# Side-chain swaps in a nanobody modelled against a Pedobacter MmcQ-like protein

Target, an MmcQ-like protein from Pedobacter: MITAAWIESVCLDFEGVTEHPHFDKKAFKFKNRIFATLDFERGKLSIKLSEIDQSVFCDFQPEKIYRANGAWGKQGWTIFAFNTLKSAMLIDALTLGYVMISQNKNKLS

Starting binder, a nanobody (VHH): QVQLQESGGGLVQAGGSLRLSCAASGSIGGIYFTGWYRQAPGKQREFVAISTMFGDYYAGSVKGRFTISRDNAKNTVYLQMNSLEPEDTAVYYCNVMLGLQRYWGQGTQVTVSA

Computed backbone of the complex, before any changes:
Amino acid sequence: MITAAWIESVCLDFEGVTEHPHFDKKAFKFKNRIFATLDFERGKLSIKLSEIDQSVFCDFQPEKIYRANGAWGKQGWTIFAFNTLKSAMLIDALTLGYVMISQNKNKLS
Amino acid sequence: QVQLQESGGGLVQAGGSLRLSCAASGSIGGIYFTGWYRQAPGKQREFVAISTMFGDYYAGSVKGRFTISRDNAKNTVYLQMNSLEPEDTAVYYCNVMLGLQRYWGQGTQVTVSA
């Protein structure tokens, strides 16, 4: 069972990430920018992902992982209905969100 | 810095198979994510397959036909492509994420004729 404490521990293990109250949710920030919000009561974890990474998760499990409405989704906000998702996938998604918010831009070789 | 070299592309008849390889050079410790993406002419680059330490993820259009794998001792990622269709025609790009940095190969052409 995925717990709020577990999600918090994963997020806080990333360098420079802090936890903040966000209305009835929790927000996780890097350098004062939110990259994830946790709505534990509704079983939703919202993560800001690059377009490429957003497509990976949305295509993989579209019933459980989908773009946020409107402009939020276009900015990379991706909703994970995590109660039936594997914890390892959430680690992958949170890691990619952290990479996106902690980097200025993606590199291409 | 990491450099990636894709190989194994080419021309193949529909129904055939190809195996793509992506060899990484340079300092490679702890590749977290690696994957294959493709881009057909006039289309956006799209996800094909991703492998992490925790699981493999496939686009719906290739699931059951393509298999990603990796050989960490050889610093090489593979994409086995079976039952190829003309719509699989694209340039295929290897991608790795080492630490917090993402690296792309230059691509290898796959052409599937009817």
């Amino acid at each position: 069972m995925i717990t709020a404490a577990w999600i918090e521990s994963v997020c806080l293990d990333f360098e420079g990430v802090t936890e903040h109250p966000h209305f009835d949710k929790k927000a996780f920030k890097f350098k004062n920018r939110i990259f994830a919000t946790l709505d534990f009561e509704r079983g939703k974890l919202s993560i800001k992902l690059s377009e490429i990474d957003q497509s990976v998760f949305c295509d993989f499990q579209p019933e459980k992982i989908y773009r946020a409405n409107g402009a939020w989704g276009k900015q990379g906000w991706t909703i994970f209905a995590f109660n039936t998702l594997k914890s390892a996938m959430l680690i992958d998604a949170l890691t990619l969100g952290y990479v996106m918010i902690s980097q200025n831009k993606n590199k291409l070789s | 810095q990491v450099q990636l070299q894709e190989s194994g592309g080419g021309l193949v008849q529909a129904g055939g198979s190809l195996r793509l390889s992506c060899a990484a050079s340079g300092s490679i410790g702890g590749i977290y994510f690696t994957g294959w993406y493709r881009q057909a002419p006039g289309k956006q680059r799209e996800f094909v397959a991703i492998s992490t330490m925790f699981g493999d993820y496939y686009a719906g259009s290739v699931k059951g036909r393509f298999t990603i794998s990796r050989d960490n001792a050889k610093n090489t990622v593979y994409l086995q492509m079976n039952s190829l269709e003309p719509e699989d025609t694209a340039v295929y790009y290897c991608n790795v994420m080492l630490g917090l940095q993402r690296y792309w190969g230059q691509g290898t052409q796959v052409t599937v004729s009817a």

The site is a largely helical surface of the target, where nonpolar residues such as Ile52, Val56, Phe60, Ala88, Leu96 and Val99 lie alongside the acidic Asp53 and Asp92. In the starting binder, Tyr32, Thr52 and Tyr57 hydrogen-bond to target Asp92, and Arg102 forms a salt bridge with target Asp53. Binder framework residues Tyr37, Phe47 and Trp104 cover target Ile52 and Val56.

All structures and outcomes here are computed predictions, not laboratory measurements. Residues are numbered sequentially along each chain, not by an antibody scheme. Each mutant is built on and compared with the parent sequence, meaning the best design up to that point.

## 1. Thr52Ser and Leu100Thr

With Thr52Ser and Leu100Thr in the binder, predicted binding improves. In CDR2, Ser52 keeps the hydrogen bond to target Asp92 without threonine's additional packing. In CDR3, Thr100 still touches target Val99 but gives up leucine's contact with Tyr98 and backbone hydrogen bond to Gln103. Binder Phe33 gains target Phe57. Neither swap can be credited alone, and both are carried forward.

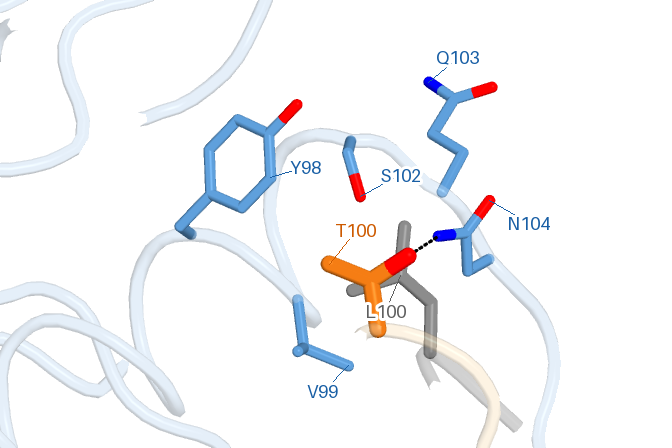
Leu100Thr near target Tyr98, Val99 and Gln103, with the old side chain gray, the new one orange and target residues blue. Throughout, dashed lines are the polar contacts of just the one model drawn; some don't hold up in repeat predictions, and the text doesn't count them.

## 2. Phe54Trp

Predicted engagement of the target by the Phe54Trp mutant wanes. Phenylalanine at this CDR2 position rests on target Ala88, whereas tryptophan lies against Asp92, and binder Phe33 loses target Phe57. The larger ring system may fit poorly beside the small alanine. The swap is dropped.

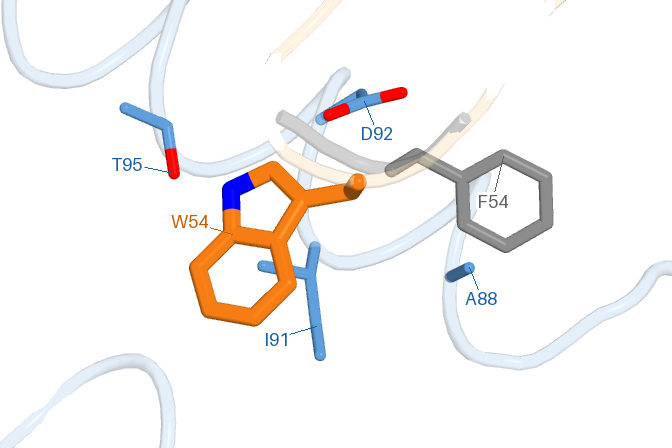
Phe54Trp near target Ala88 and Asp92, with the old binder laid onto the new pose.

## 3. Tyr103Asp

The Tyr103Asp mutant shows a loss of predicted affinity. Neither side chain at this CDR3 position contacts the target steadily, although binder Phe33 again loses target Phe57. The contacts offer no direct explanation, and the parent sequence is kept.

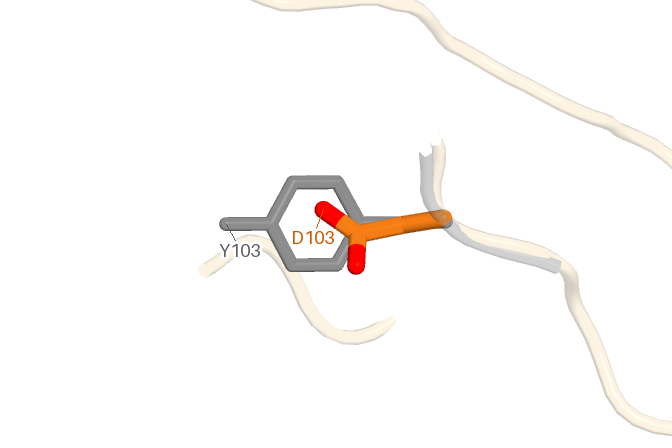
Tyr103Asp, with the old binder laid onto the new pose and no target residue close enough to draw.

## 4. Tyr32Phe, Phe54Trp and Arg102Lys

When Tyr32Phe, Phe54Trp and Arg102Lys are combined, predicted binding gets far worse. The binder can no longer be placed reliably, so its new contacts are unknown. Phe32 lacks the hydroxyl that bonded to target Asp92, Lys102 keeps the charge but not the shape of the arginine paired with target Asp53, and Trp54 is already unfavorable alone. Their shares cannot be separated, and all are discarded.

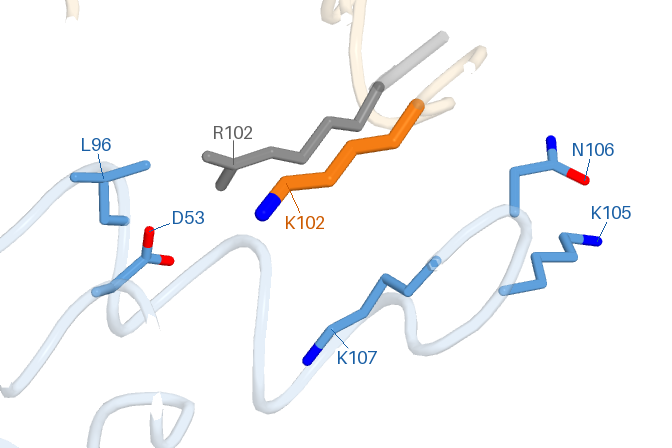
Arg102Lys near target Asp53, Leu96 and Asn106.

## 5. Phe54Ile

Relative to the parent sequence, Phe54Ile lowers predicted affinity. Isoleucine keeps target Ala88 and adds Ile91 and Asp92, while binder Phe33 trades target Phe57 for Thr95. Touching more residues does not help here, perhaps because a branched chain fits less well than a flat ring. Phenylalanine stays.

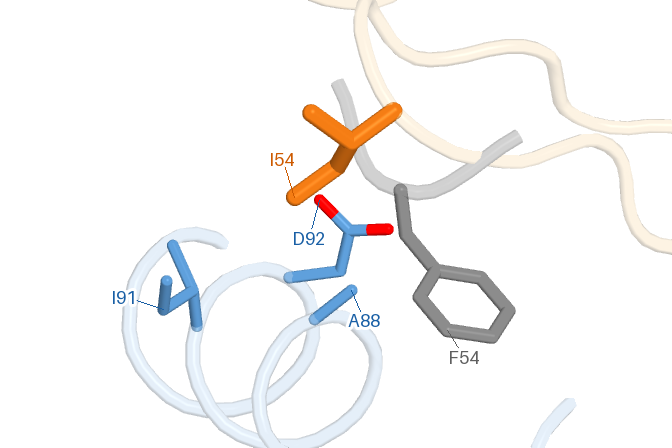
Phe54Ile near target Ala88, Ile91 and Asp92, with the old binder laid onto the new pose.

## 6. Tyr32Phe, Phe33Tyr and Ile50Arg

With Tyr32Phe, Phe33Tyr and Ile50Arg in the binder, predicted binding worsens greatly, and no dependable arrangement emerges. In the parent sequence, Tyr32 bonds to target Asp92, Phe33 lies against target Phe57, Asp92 and Leu96, and Ile50 meets target Val56. Adding a hydroxyl and a charge to largely nonpolar contacts could be costly, as could removing the Tyr32 hydroxyl. No swap is isolated, and none is kept.

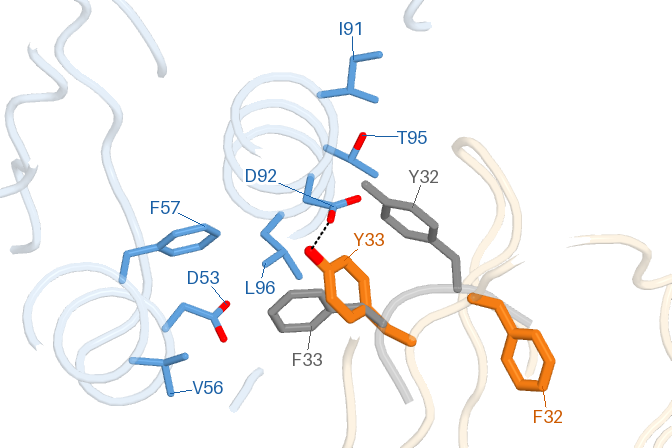
Phe33Tyr and Tyr32Phe near target Phe57, Asp92, Thr95 and Leu96.

## 7. Ser52His

Modelled engagement by the Ser52His mutant falls sharply, leaving the binder's placement uncertain. Serine reaches target Asp92 with a very short side chain. Histidine can also donate a hydrogen bond, but its ring probably needs more room than is available. Serine is retained.

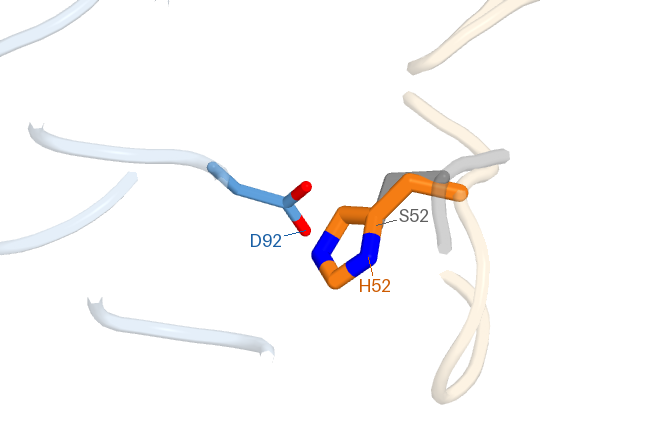
Ser52His near target Asp92.

## 8. Gly55Met

The Gly55Met mutant shows a gain in predicted affinity. Glycine at this CDR2 position has no steady contact, while methionine reaches target Phe60, Ala88 and Met89. The binder shifts, and its Phe33 exchanges target Phe57 for Thr95. The flexible side chain probably helps by covering an underused nonpolar patch. This mutant becomes the parent sequence.

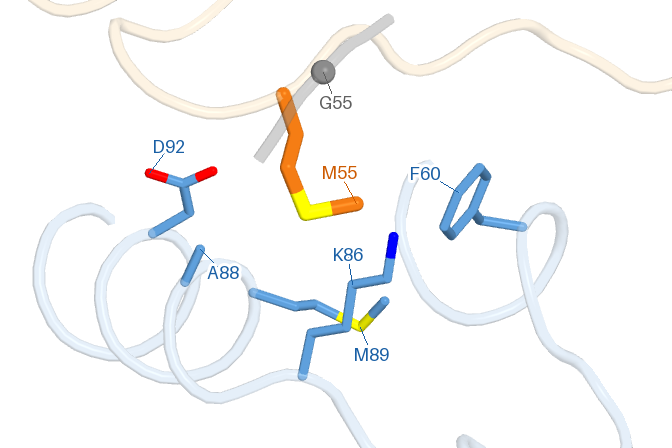
Gly55Met near target Phe60, Ala88 and Met89.

## 9. Phe54Tyr

In the case of Phe54Tyr, predicted binding stays about where it was. Tyrosine rests on target Ala88 as phenylalanine does, suggesting that a single aromatic ring suits this position with or without a hydroxyl. Binder Tyr57 gains target Met89, and the backbone of binder Gly60 loses a hydrogen bond to target Asp59. The swap is not adopted here.

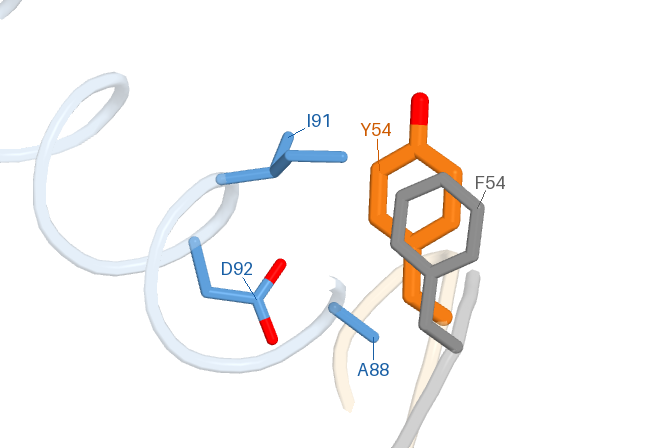
Phe54Tyr near target Ala88, Ile91 and Asp92.

## 10. Met97Val

Relative to the parent sequence, Met97Val raises predicted affinity. The shorter CDR3 side chain gives up target Leu96 but keeps Val99. Binder Tyr57, Thr100 and Trp104 gain contact with target Met89, Ser102 and Ile52, respectively, although the bond from binder Gly60 to target Asp59 is lost. A compact residue may let its neighbors settle closer. Val97 is carried forward.

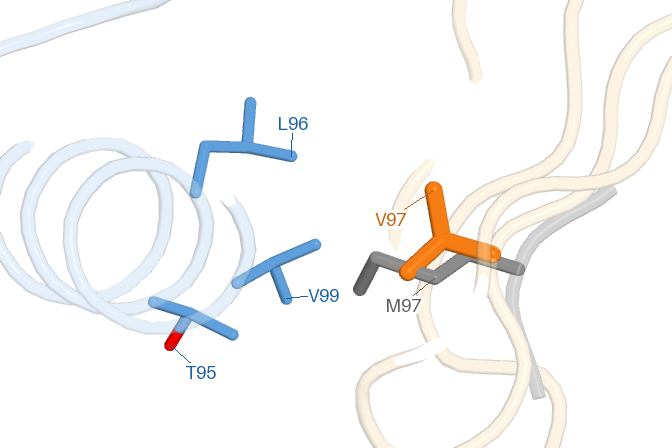
Met97Val near target Thr95, Leu96 and Val99.

## 11. Met55Trp

With Met55Trp in the binder, predicted binding worsens. Tryptophan keeps target Phe60 but leaves Ala88 and Met89 for Lys86. The rigid ring apparently cannot follow the patch as methionine does, so nonpolar bulk alone seems insufficient. Methionine stays.

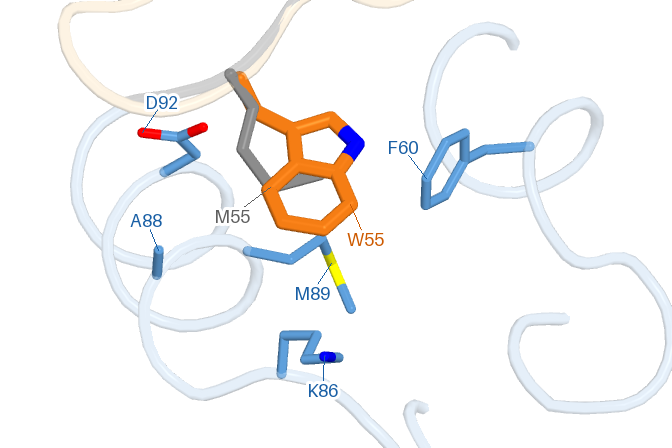
Met55Trp near target Phe60, Lys86, Ala88 and Met89.

## 12. Leu98Glu

Predicted engagement by the Leu98Glu mutant persists essentially unchanged. Neither residue at this CDR3 position has a steady target contact, which probably explains why a charge is tolerated. The parent sequence stands.

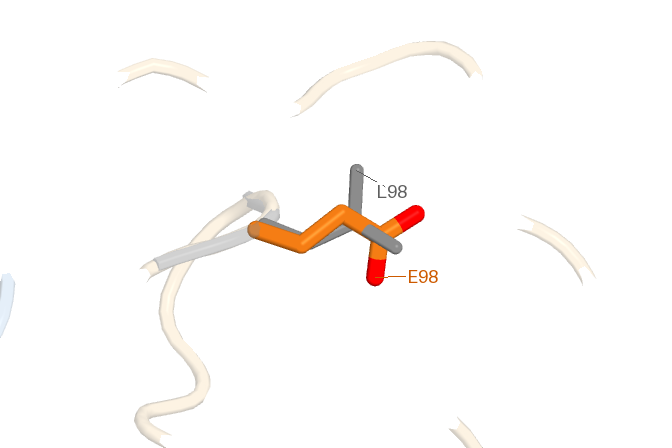
Leu98Glu, with no target residue close enough to draw.

## 13. Arg102Asp

The Arg102Asp mutant shows a large loss of predicted affinity. Arginine lies along target Ile52 and pairs with Asp53, whereas aspartate only grazes Gln103. Binder Trp104 also loses target Ile52. Removing the salt bridge and bringing a like charge near target Asp53 is the likely cause. Arginine is retained.

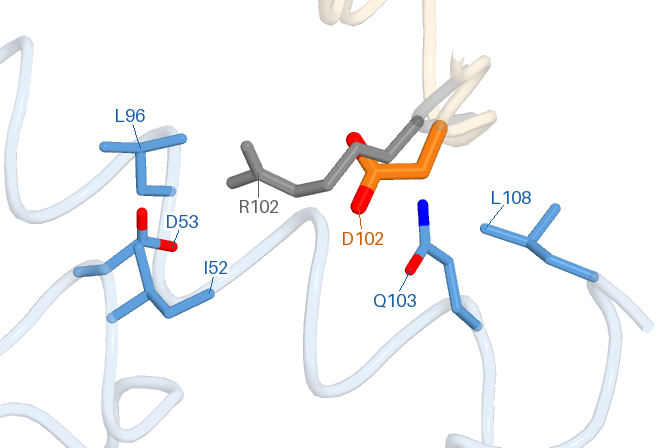
Arg102Asp near target Ile52, Asp53 and Gln103.

## 14. Tyr32Leu, Phe54Tyr and Leu98Glu

When Tyr32Leu, Phe54Tyr and Leu98Glu are combined, predicted binding gets better. In CDR1, Leu32 gives up tyrosine's hydrogen bond to target Asp92 and only brushes Thr95. Tyr54 stays on target Ala88, and Glu98 has no steady contact.

The latter two swaps are roughly neutral singly, which hints at Leu32, but it is never tested alone and the contacts do not explain the gain. The Tyr32 hydrogen bond is evidently dispensable in this setting. All three swaps enter the parent sequence.

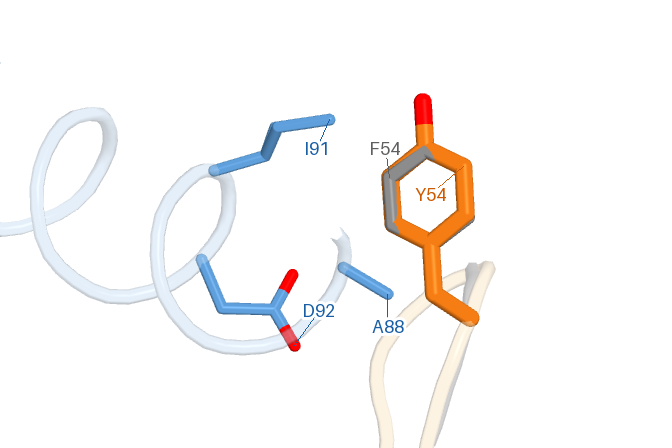
Phe54Tyr near target Ala88, Ile91 and Asp92.

## 15. Ser52Lys

Relative to the parent sequence, Ser52Lys greatly lowers predicted affinity, and the complex cannot be modelled with confidence. Lysine could in principle pair with target Asp92, serine's hydrogen-bond partner. As with histidine, however, size probably outweighs compatible chemistry. The swap is dropped.

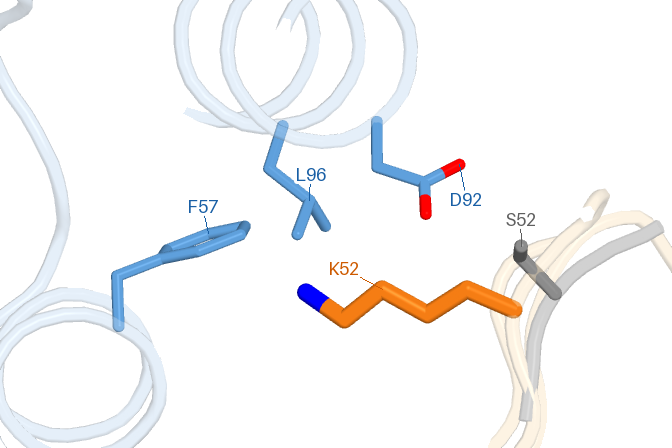
Ser52Lys near target Phe57, Asp92 and Leu96.

## 16. Ser52Asp

With Ser52Asp in the binder, predicted binding worsens severely, again without a reliable placement. Aspartate is fairly short, but it replaces a hydrogen-bond donor with a negative charge facing target Asp92. Together, the variants suggest that this position needs a small, neutral hydroxyl side chain. Serine stays.

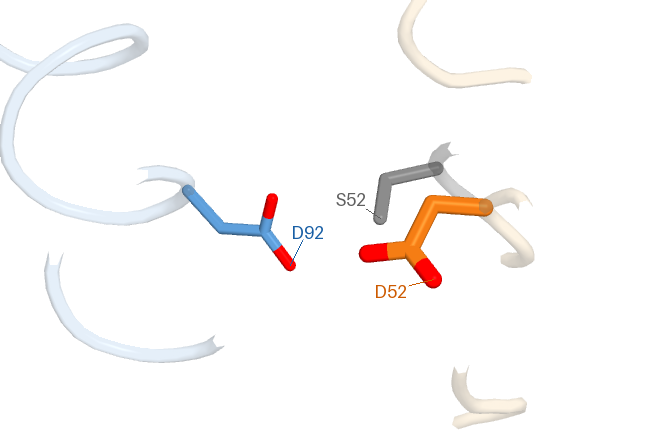
Ser52Asp near target Asp92.

## 17. Gly29Ser

Modelled engagement by the Gly29Ser mutant remains about the same. This CDR1 position makes no steady target contact before or after, so the added hydroxyl probably matters little. The swap is not kept.

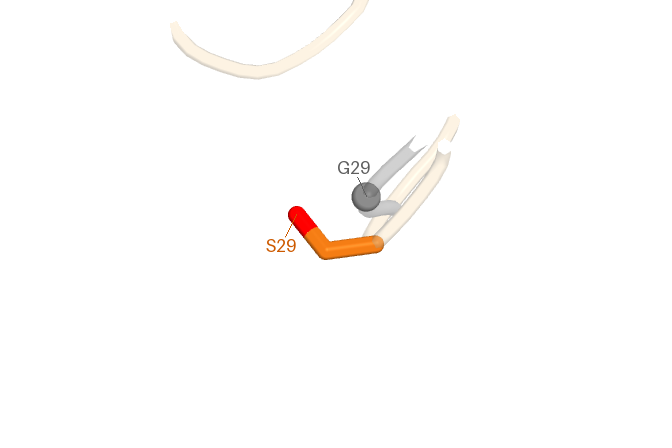
Gly29Ser, with no target residue close enough to draw.

## 18. Gly29Ser, Thr34Val and Asp56Ile

The mutant carrying Gly29Ser, Thr34Val and Asp56Ile roughly matches the parent sequence in predicted affinity. None of these CDR1 and CDR2 positions contacts the target steadily in either form. Binder framework Phe47 gains target Ser55 and Asp59 without evident benefit, and the swaps are not adopted.

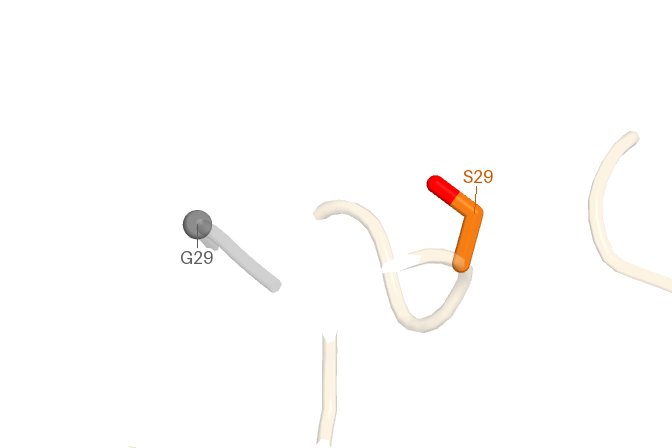
Gly29Ser, with the old binder laid onto the new pose and no target residue close enough to draw.

## The final design and what the target favors

The best design overall is mutant 14, which carries Tyr32Leu, Thr52Ser, Phe54Tyr, Gly55Met, Met97Val, Leu98Glu and Leu100Thr. Its interface is modelled confidently, and its predicted binding is far better than that of the starting binder.

Final binder: QVQLQESGGGLVQAGGSLRLSCAASGSIGGILFTGWYRQAPGKQREFVAISSMYMDYYAGSVKGRFTISRDNAKNTVYLQMNSLEPEDTAVYYCNVVEGTQRYWGQGTQVTVSA

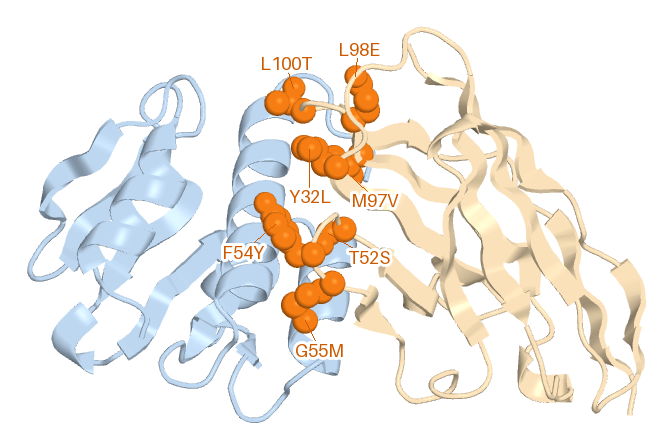
The whole final complex, with the target pale blue, the binder pale orange and side chains that differ from the start as orange spheres.

The predictions favor a binder that satisfies both target aspartates. Target Asp92 takes hydrogen bonds from binder Tyr57 and from a small hydroxyl side chain at binder position 52. Target Asp53 pairs with a long, positive side chain at binder position 102, where arginine also covers target Ile52.

Around these polar contacts, the predictions favor side chains of fitting shape: a single aromatic ring at binder position 54 against target Ala88, flexible methionine at 55 across target Phe60, Ala88 and Met89, and compact valine at 97 against target Val99. Binder Phe33, Tyr37, Phe47, Ile50, Thr100 and Trp104 complete the interface, although their individual contributions are not isolated.

The predictions disfavor bulk or charge at binder position 52, an acid at 102, tryptophan at 54 or 55, and isoleucine at 54. Binder positions 29, 34, 56 and 98 tolerate the swaps tried, but lack of contact is no guarantee of tolerance, since aspartate at binder position 103 also weakens predicted binding.